The target was the divalent-cation tolerance protein CutA from a candidate division WOR-3 bacterium.

Target sequence: MEENIILIICTFPDKDSALKVSKFLIQNKLAACVNIFPCESFFYWENKLSEEKEYIAFIKTREKLFEKVKKEIEKIHPYSIPEIISFKISNVNEKYFEWVLRETKEVNI

Starting nanobody, numbered sequentially along the chain: EVQLVESGGGLVQAGGSLRLSCAASGRTFSINSMGWFRQAPGKERTFVARIFVSSGKIYYADSVKGRFTISRDNAKNTVYLQMNSLKPEDTAIYYCAAILPGLRRQNGWYWGQGTQVTVSS

This is the structural model for those sequences.
């Protein structure tokens, strides 16, 4: 059975929280790479349009690590409803794929 | 606004037990989750345990799994941390923490003032 890799998207209220989570994930081989971007978020909350400045993290890792990554984020995330969603990576160049596997833990099912 | 007050800290020998309590007051109806963090001398505050109010989902740091138990008394808006098989490495100031509903505008963690736990060998 082939290993799949994913992109996990998670948002944070500030750069410091995004960095703390990202460094933990990298240091524990739960992610191969995390990209962090500032963003502007728009959504309705309690019937009011909210406009917020946030930081979004793009986390590249193994599909089989999603639940571990989710649990680690949920332990310390400062939101009551954190965004933790993933996308399967349909196509990837071979050298990058191999690098992601080298930099992350293999999960026993 | 929520206020958190910890109690139950103290000095204990390795292998012993302590039970920490955290009473929440103020706008406690809206608390989404409560938990415990700890800070050892010269180190950053680290996660210990978290319980979500509605779902009852519980998380532990790997270093305390099997030894610590978090629980909550909904009627008293109180969270507990039962600490068994204590090790000198568990020596720290233990902080109660809470998250209220909402995103960024409702802010992040609310913190108590902390209670000292010292485990002697």
């Amino acid at each position: 059975m082939e290993e799949n890799i994913i992109l996990i998207i998670c948002t944070f209220p500030d750069k410091d929280s995004a960095l703390k989570v990202s460094k933990f994930l990298i240091q524990n081989k739960l992610a191969a790479c995390v990209n962090i971007f500032p963003c502007e978020s728009f959504f309705y909350w309690e019937n009011k349009l909210s406009e917020e400045k946030e930081y979004i993290a793009f986390i590249k890792t193994r599909e089989k690590l999603f639940e571990k990554v989710k649990k680690e984020i949920e332990k310390i995330h400062p939101y009551s409803i954190p965004e933790i969603i993933s996308f399967k990576i349909s196509n990837v160049n071979e050298k990058y794929f191999e690098w992601v596997l080298r930099e992350t833990k293999e999960v026993n099912i | 606004e929520v206020q958190l007050v910890e109690s139950g800290g103290g000095l204990v020998q390795a292998g012993g037990s302590l039970r920490l309590s955290c009473a929440a007051s103020g706008r406690t109806f809206s608390i989404n989750s409560m938990g415990w963090f700890r800070q050892a001398p010269g180190k950053e505050r680290t996660f210990v345990a978290r319980i979500f109010v509605s779902s009852g989902k519980i998380y532990y740091a790997d270093s305390v799994k099997g030894r610590f138990t978090i629980s909550r008394d909904n009627a008293k808006n109180t969270v507990y941390l039962q600490m068994n098989s204590l090790k000198p490495e568990d020596t720290a100031i233990y902080y109660c923490a809470a998250i209220l509903p909402g995103l960024r505008r409702q802010n992040g963690w609310y913190w108590g003032q902390g209670t000292q736990v010292t485990v002697s060998s």

Every structure and outcome here is a computed prediction, and none was measured.

## Round 1: Ile99Val

Ile99, in the binder's CDR3, lay against Pro78 and Ser80 in a target loop. Shortening it with Ile99Val was computed to be favorable, and this design became the reference, the best so far and the basis for subsequent mutations. Valine kept both contacts. Elsewhere, binder Lys57 and Arg105 formed salt bridges with target Glu74 and Glu52, respectively, while binder Arg104 left Glu52. The smaller side chain may have let the binder settle differently.

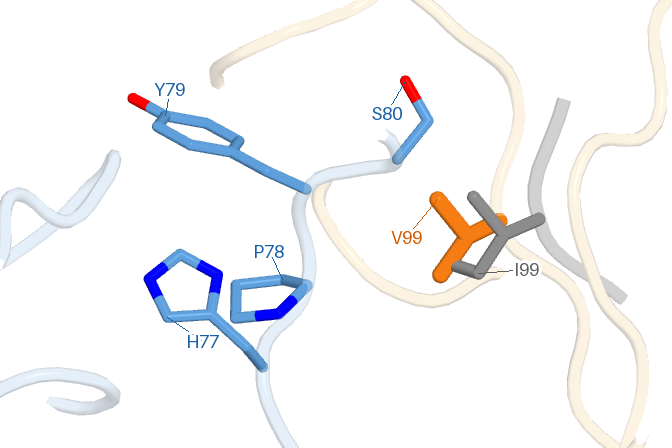
Ile99Val is shown with the old side chain in gray, the new one in orange, and target His77, Pro78, Tyr79 and Ser80 in blue. In every panel, a dashed line is a polar contact in that particular model; the text counts only contacts that most of the models share.

## Round 2: Leu103Pro and Arg105Thr

Two CDR3 mutations came together. Leu103 had only grazed target Glu46, whereas Arg105 had rested on the target's strand residues Phe43 and Glu52, forming a salt bridge with the latter. The pair gave a predicted gain and became the reference.

Pro103 now sat against target Phe43 and Trp45, and Thr105 lightly touched target Pro13 and Tyr79. Both salt bridges from round 1 disappeared. Proline's rigid ring suits aromatic surfaces and may have outweighed those losses, but neither mutation was tested alone.

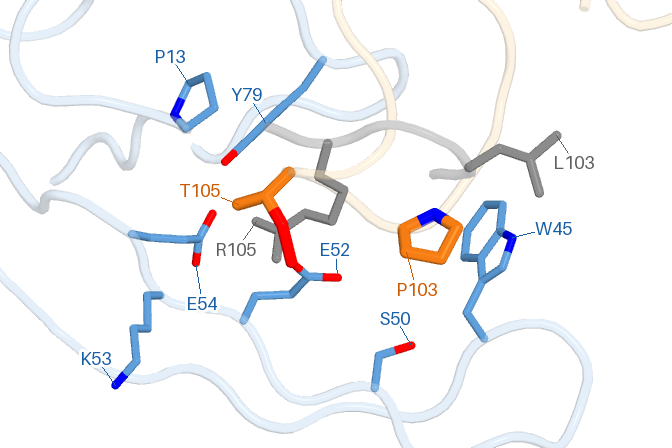
Leu103Pro and Arg105Thr are shown with target residues including Pro13, Trp45, Glu52, Glu54 and Tyr79.

## Round 3: Phe52Pro and Val99Leu

Phe52Pro changed a CDR2 residue that brushed target Glu74, and Val99Leu enlarged the CDR3 side chain resting on target Pro78 and Ser80. The result was a large predicted loss. The binder could not be placed reliably, so there were no new contacts to interpret. Proline may have distorted CDR2, or leucine may have crowded the target loop.

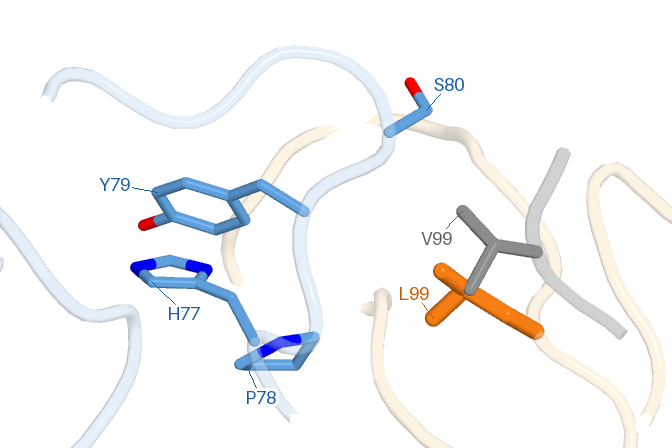
Val99Leu is shown beside target His77, Pro78, Tyr79 and Ser80.

## Round 4: Gly102Thr

Gly102 in CDR3 had made faint contact with target Trp45 and Ser80. Adding a side chain through Gly102Thr was computed to be unfavorable. Threonine grazed only Trp45, and binder Val99, Pro103 and Arg104 lost packing against target Pro78, Phe43 and Glu54, respectively, although binder Thr105 and Asn107 gained contacts. Glycine probably allowed a loop shape that a branched residue could not easily adopt.

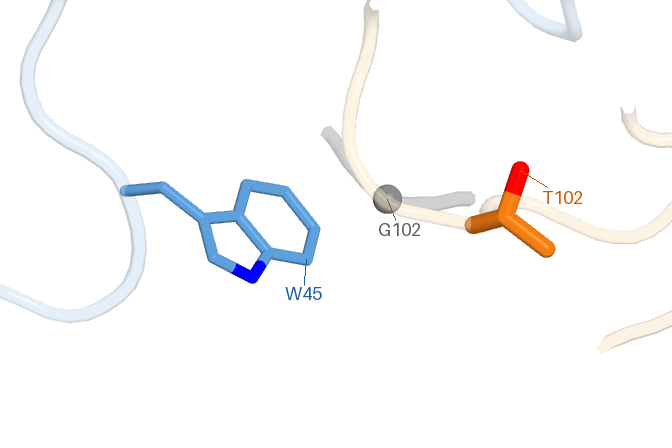
Gly102Thr is shown next to target Trp45.

## Round 5: Tyr59Trp and Pro103Ser

Tyr59 in CDR2 had lain along Lys71, Glu74 and Lys75 of a target helix, hydrogen bonding to Glu74, while binder Pro103 had covered target Phe43 and Trp45. Combining Tyr59Trp with Pro103Ser brought a large predicted loss.

Tryptophan kept the helix packing without the hydrogen bond, and serine only skimmed target Trp45 and Glu52. Binder Val99 and Arg104 also lost packing against target Pro78 and Glu54. Either the missing bond or the uncovered aromatic patch could have been responsible.

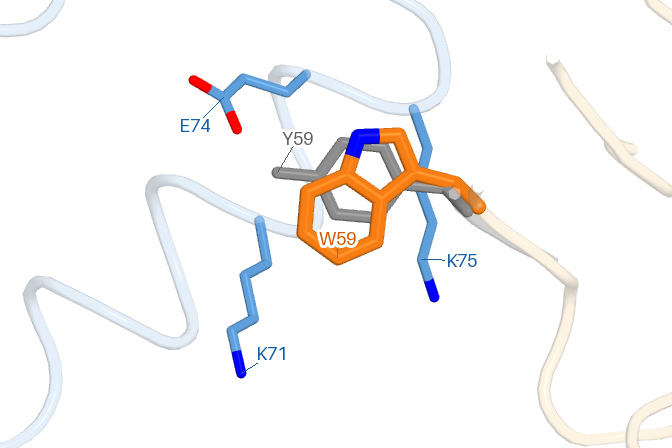
Tyr59Trp is shown against target Lys71, Glu74 and Lys75.

## Round 6: Arg50Lys

Arg50Lys preserved the charge of a CDR2 residue that hydrogen bonded to the backbone of target Glu74 and His77. It was computed to be strongly unfavorable. Lysine kept the Glu74 bond and leaned on target Lys75, but the His77 bond vanished, as did binder Val99's contact with target Pro78. Arginine's broad guanidinium group can span separate backbone carbonyls, so its geometry probably mattered beyond its charge.

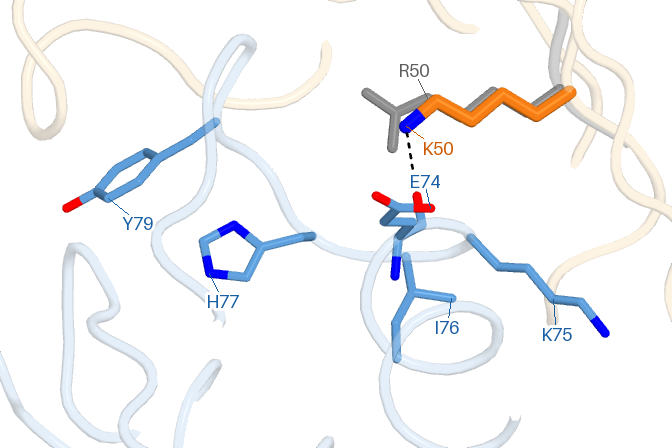
Arg50Lys is shown among target Glu74, Lys75, Ile76, His77 and Tyr79.

## Round 7: Tyr59Gln

Tyr59Gln put a flexible amide in place of the binder ring that lay along the target helix and bonded to its Glu74. A large predicted loss followed, and no dependable arrangement of the complex emerged. Because glutamine can also form hydrogen bonds, this suggested that tyrosine's flat surface or longer reach was important.

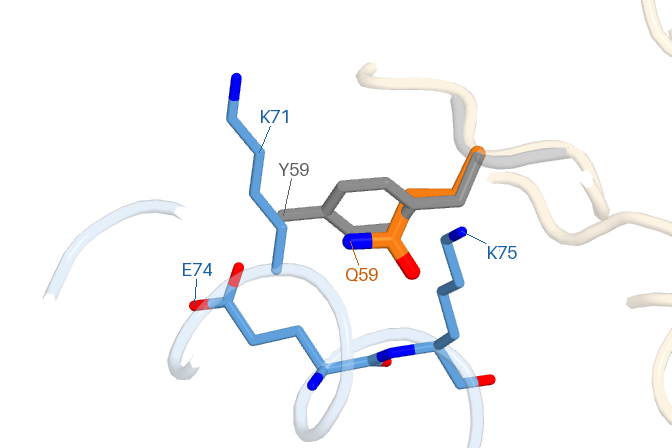
Tyr59Gln is overlaid on the earlier design's pose, with target Lys71, Glu74 and Lys75.

## Round 8: Tyr59Glu and Gly102Trp

Tyr59Glu replaced the same helix-facing tyrosine, and Gly102Trp replaced the CDR3 glycine that grazed target Trp45 and Ser80. Together they were computed to be highly unfavorable, leaving the binder's position uncertain. Glutamate may have been repelled by target Glu74, and tryptophan may have disrupted CDR3, but their effects could not be separated.

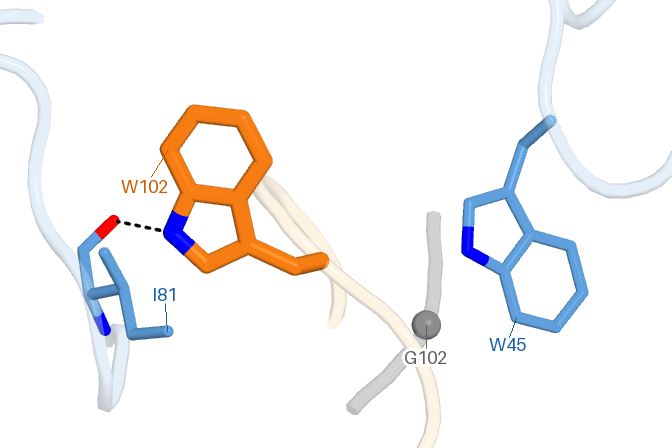
Gly102Trp is shown with target Trp45 and Ile81.

## Round 9: Phe52Leu and Leu100Phe

These mutations exchanged hydrophobic side chains at two lightly engaged binder positions, Phe52 near target Glu74 and Leu100 in CDR3 near target Ser80. The predicted loss was large.

Leu52 had no consistent contact, and Phe100 still only brushed Ser80. Binder Arg104 lost packing against target Glu54, while framework Arg45 gained a backbone hydrogen bond to target Lys20. These modest shifts did not explain the size of the loss.

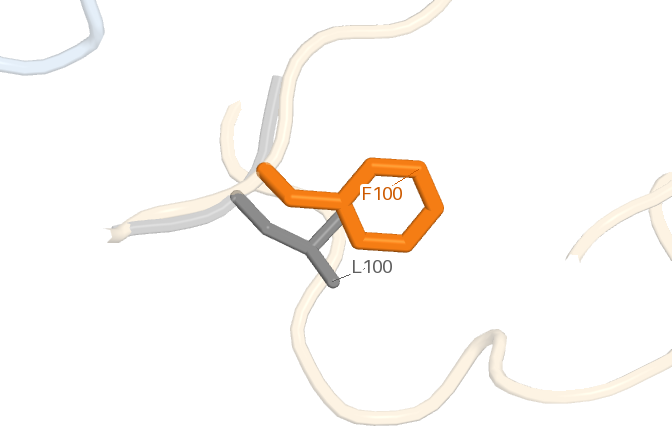
Leu100Phe is shown with no target residue near enough to be drawn.

## Round 10: Gly102Leu and Pro103Gln

Gly102Leu and Pro103Gln altered adjacent CDR3 residues, the first skimming target Trp45 and Ser80 and the second seated on target Phe43 and Trp45. Relative to the reference, this was a large predicted loss. No trustworthy binding geometry was found. Glycine and proline have unusual backbone preferences, so replacing both may have undone the turn facing the target's aromatic patch.

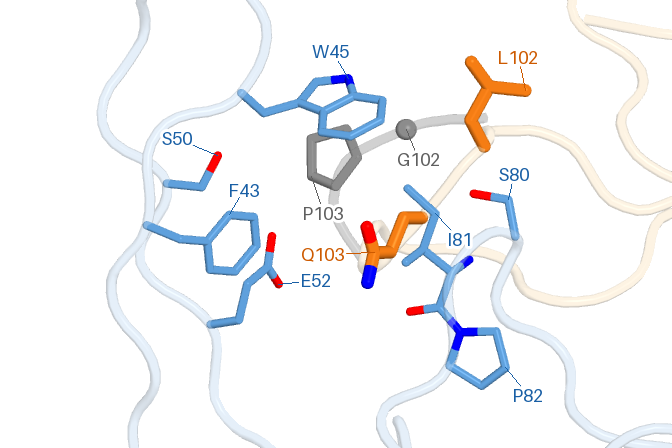
Gly102Leu and Pro103Gln are overlaid on the earlier design's pose, with target residues including Phe43, Trp45, Glu52 and Ser80.

## Round 11: Asn107Asp and Gly108Tyr

Further along CDR3, Asn107 and Gly108 had each made marginal contact with target Pro78. Asn107Asp with Gly108Tyr was computed to be very unfavorable, and the complex had no well-defined arrangement. The added charge or bulk may have disturbed the loop beside binder Trp109, though no contacts were available to support this.

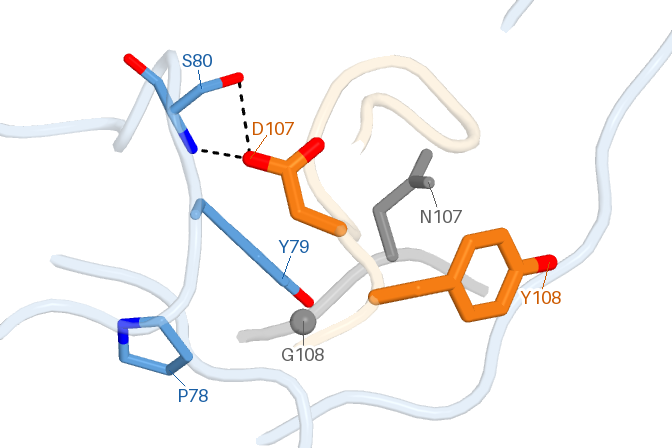
Asn107Asp and Gly108Tyr are shown near target Pro78, Tyr79 and Ser80.

## Round 12: Phe52Lys

Phe52Lys introduced a positive charge where the binder's ring had just reached the negatively charged target Glu74. It produced a large predicted loss. Lysine formed no salt bridge and merely grazed target Ser80. The contacts offered little explanation, but with proline and leucine also appearing in unfavorable designs, phenylalanine may have been supporting the binder's own loop structure.

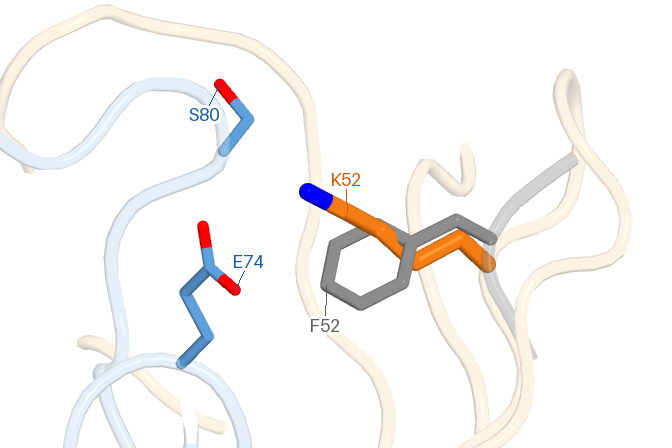
Phe52Lys is shown with target Glu74 and Ser80.

## Round 13: Tyr59Arg and Thr105Ile

Tyr59Arg replaced the CDR2 ring lying across target Lys71, Glu74 and Lys75, while Thr105Ile changed a CDR3 residue in loose contact with target Pro13 and Tyr79. The pair was computed to be strongly unfavorable, with no reliable placement of the binder. Arginine may have suited the helix's lysines poorly, although a cost from isoleucine could not be excluded.

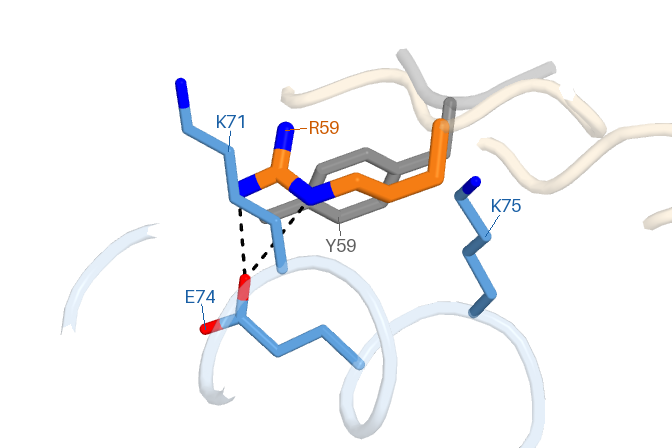
Tyr59Arg is shown beside target Lys71, Glu74 and Lys75.

## Round 14: Asn32Ser and Pro101Ile

Asn32 in CDR1 had rested against target Ser80, and Pro101 in CDR3 had brushed target Trp45 and Ser80. Asn32Ser with Pro101Ile yielded a predicted gain, and both were carried into the new reference.

Ser32 touched Ser80 only lightly, and Ile101 kept proline's faint contacts, so no new interaction explained the gain. Less crowding near target Ser80 or a freer CDR3 backbone was plausible, but neither mutation could be credited individually.

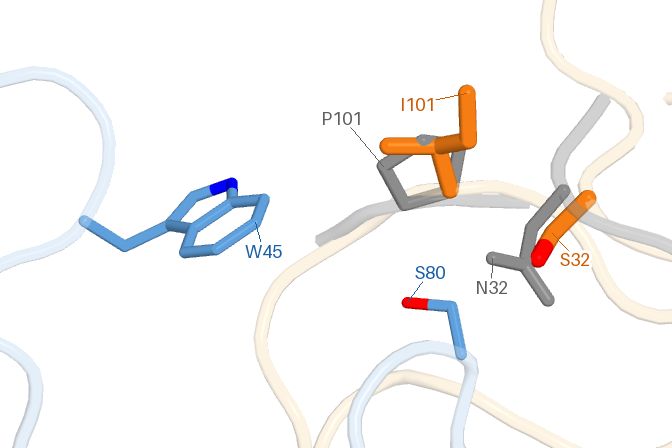
Asn32Ser and Pro101Ile are shown with target Trp45 and Ser80.

## Round 15: Trp109Glu

Trp109 in CDR3 had nestled against target Ile76 and Pro78 and hydrogen bonded to the Ile76 backbone. Trp109Glu caused a large predicted loss, and the binder could no longer be positioned with confidence. The likely reason was that glutamate offered neither a broad nonpolar face nor a hydrogen bond donor like the indole NH.

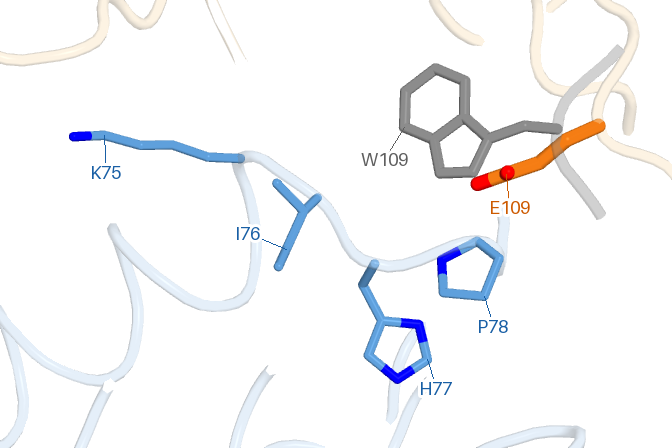
Trp109Glu is overlaid on the earlier design's pose, with target Lys75, Ile76, His77 and Pro78.

## Round 16: Ser32Gln

Ser32Gln lengthened the CDR1 side chain that lightly touched target Ser80. The mutation was computed to be unfavorable, even though glutamine pressed against Ser80 and hydrogen bonded to its backbone. The added contacts therefore did not explain the result. Restraining a long, flexible side chain may have cost more than they returned.

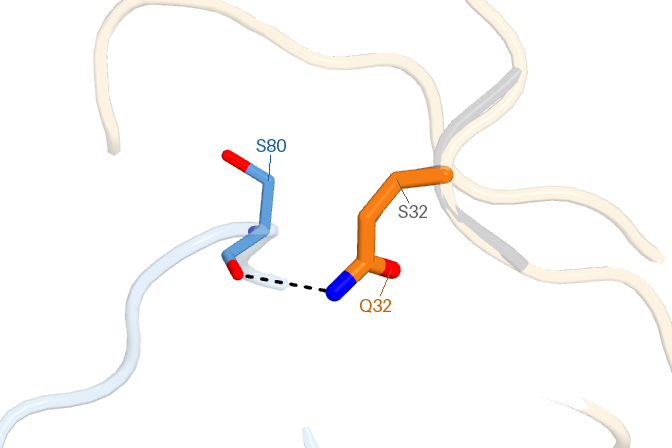
Ser32Gln is shown next to target Ser80.

## Round 17: Arg50Leu and Ile101Thr

Binder Arg50 had bonded to the backbone of target Glu74 and His77 and leaned on target Lys75, while binder Ile101 had grazed target Trp45 and Ser80. A large predicted loss came from pairing Arg50Leu with Ile101Thr, and the binding geometry was unresolved. Leucine's side chain cannot donate hydrogen bonds, making it the likelier cause in light of round 6, though threonine's share was unknown.

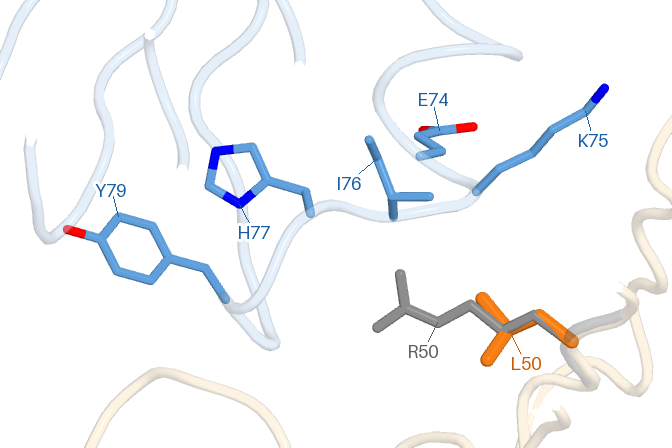
Arg50Leu is overlaid on the earlier design's pose, with target Glu74, Lys75, Ile76, His77 and Tyr79.

## The final design and the target's preferences

The reference from round 14 was the best design overall. It carried Asn32Ser, Ile99Val, Pro101Ile, Leu103Pro and Arg105Thr, and showed a large predicted gain over the start, with a confidently modelled interface.

Final sequence: EVQLVESGGGLVQAGGSLRLSCAASGRTFSISSMGWFRQAPGKERTFVARIFVSSGKIYYADSVKGRFTISRDNAKNTVYLQMNSLKPEDTAIYYCAAVLIGPRTQNGWYWGQGTQVTVSS

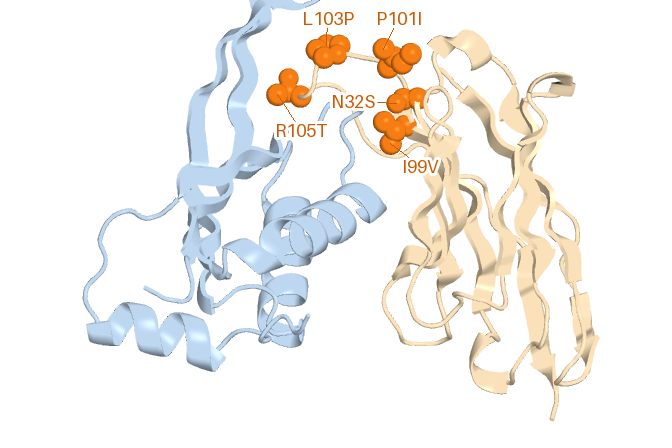
The whole final complex is shown with the target in pale blue, the binder in pale orange, and side chains that differ from the start as orange spheres.

Along the target helix and the loop following it, the predictions favored keeping three binder residues that combined packing with hydrogen bonding. Arg50 bridged the backbone of target Glu74 and His77, Tyr59 lay along the helix and bonded to target Glu74, and Trp109 covered target Ile76 and Pro78. Framework Phe37 and Phe47 added nonpolar contact around target Ile76.

In CDR3, they favored a compact valine at 99 against target Pro78, Tyr79 and Ser80, along with the pairing of proline at 103 and threonine at 105. In the final model, Pro103 met target Phe43 and Trp45, and Thr105 hydrogen bonded to target Glu52. Binder Arg104, which was never varied, supplied the positive charge for salt bridges with target Glu54 and Glu83.

At the binder's lightly engaged positions, the predictions favored a small serine at 32 together with isoleucine at 101, and keeping Phe52 and Gly102. They argued against replacing Arg50 even with lysine, trading the aromatic rings at 52, 59 or 109 for polar or charged side chains, and adding bulk at 32 or 102 merely to reach more of the target.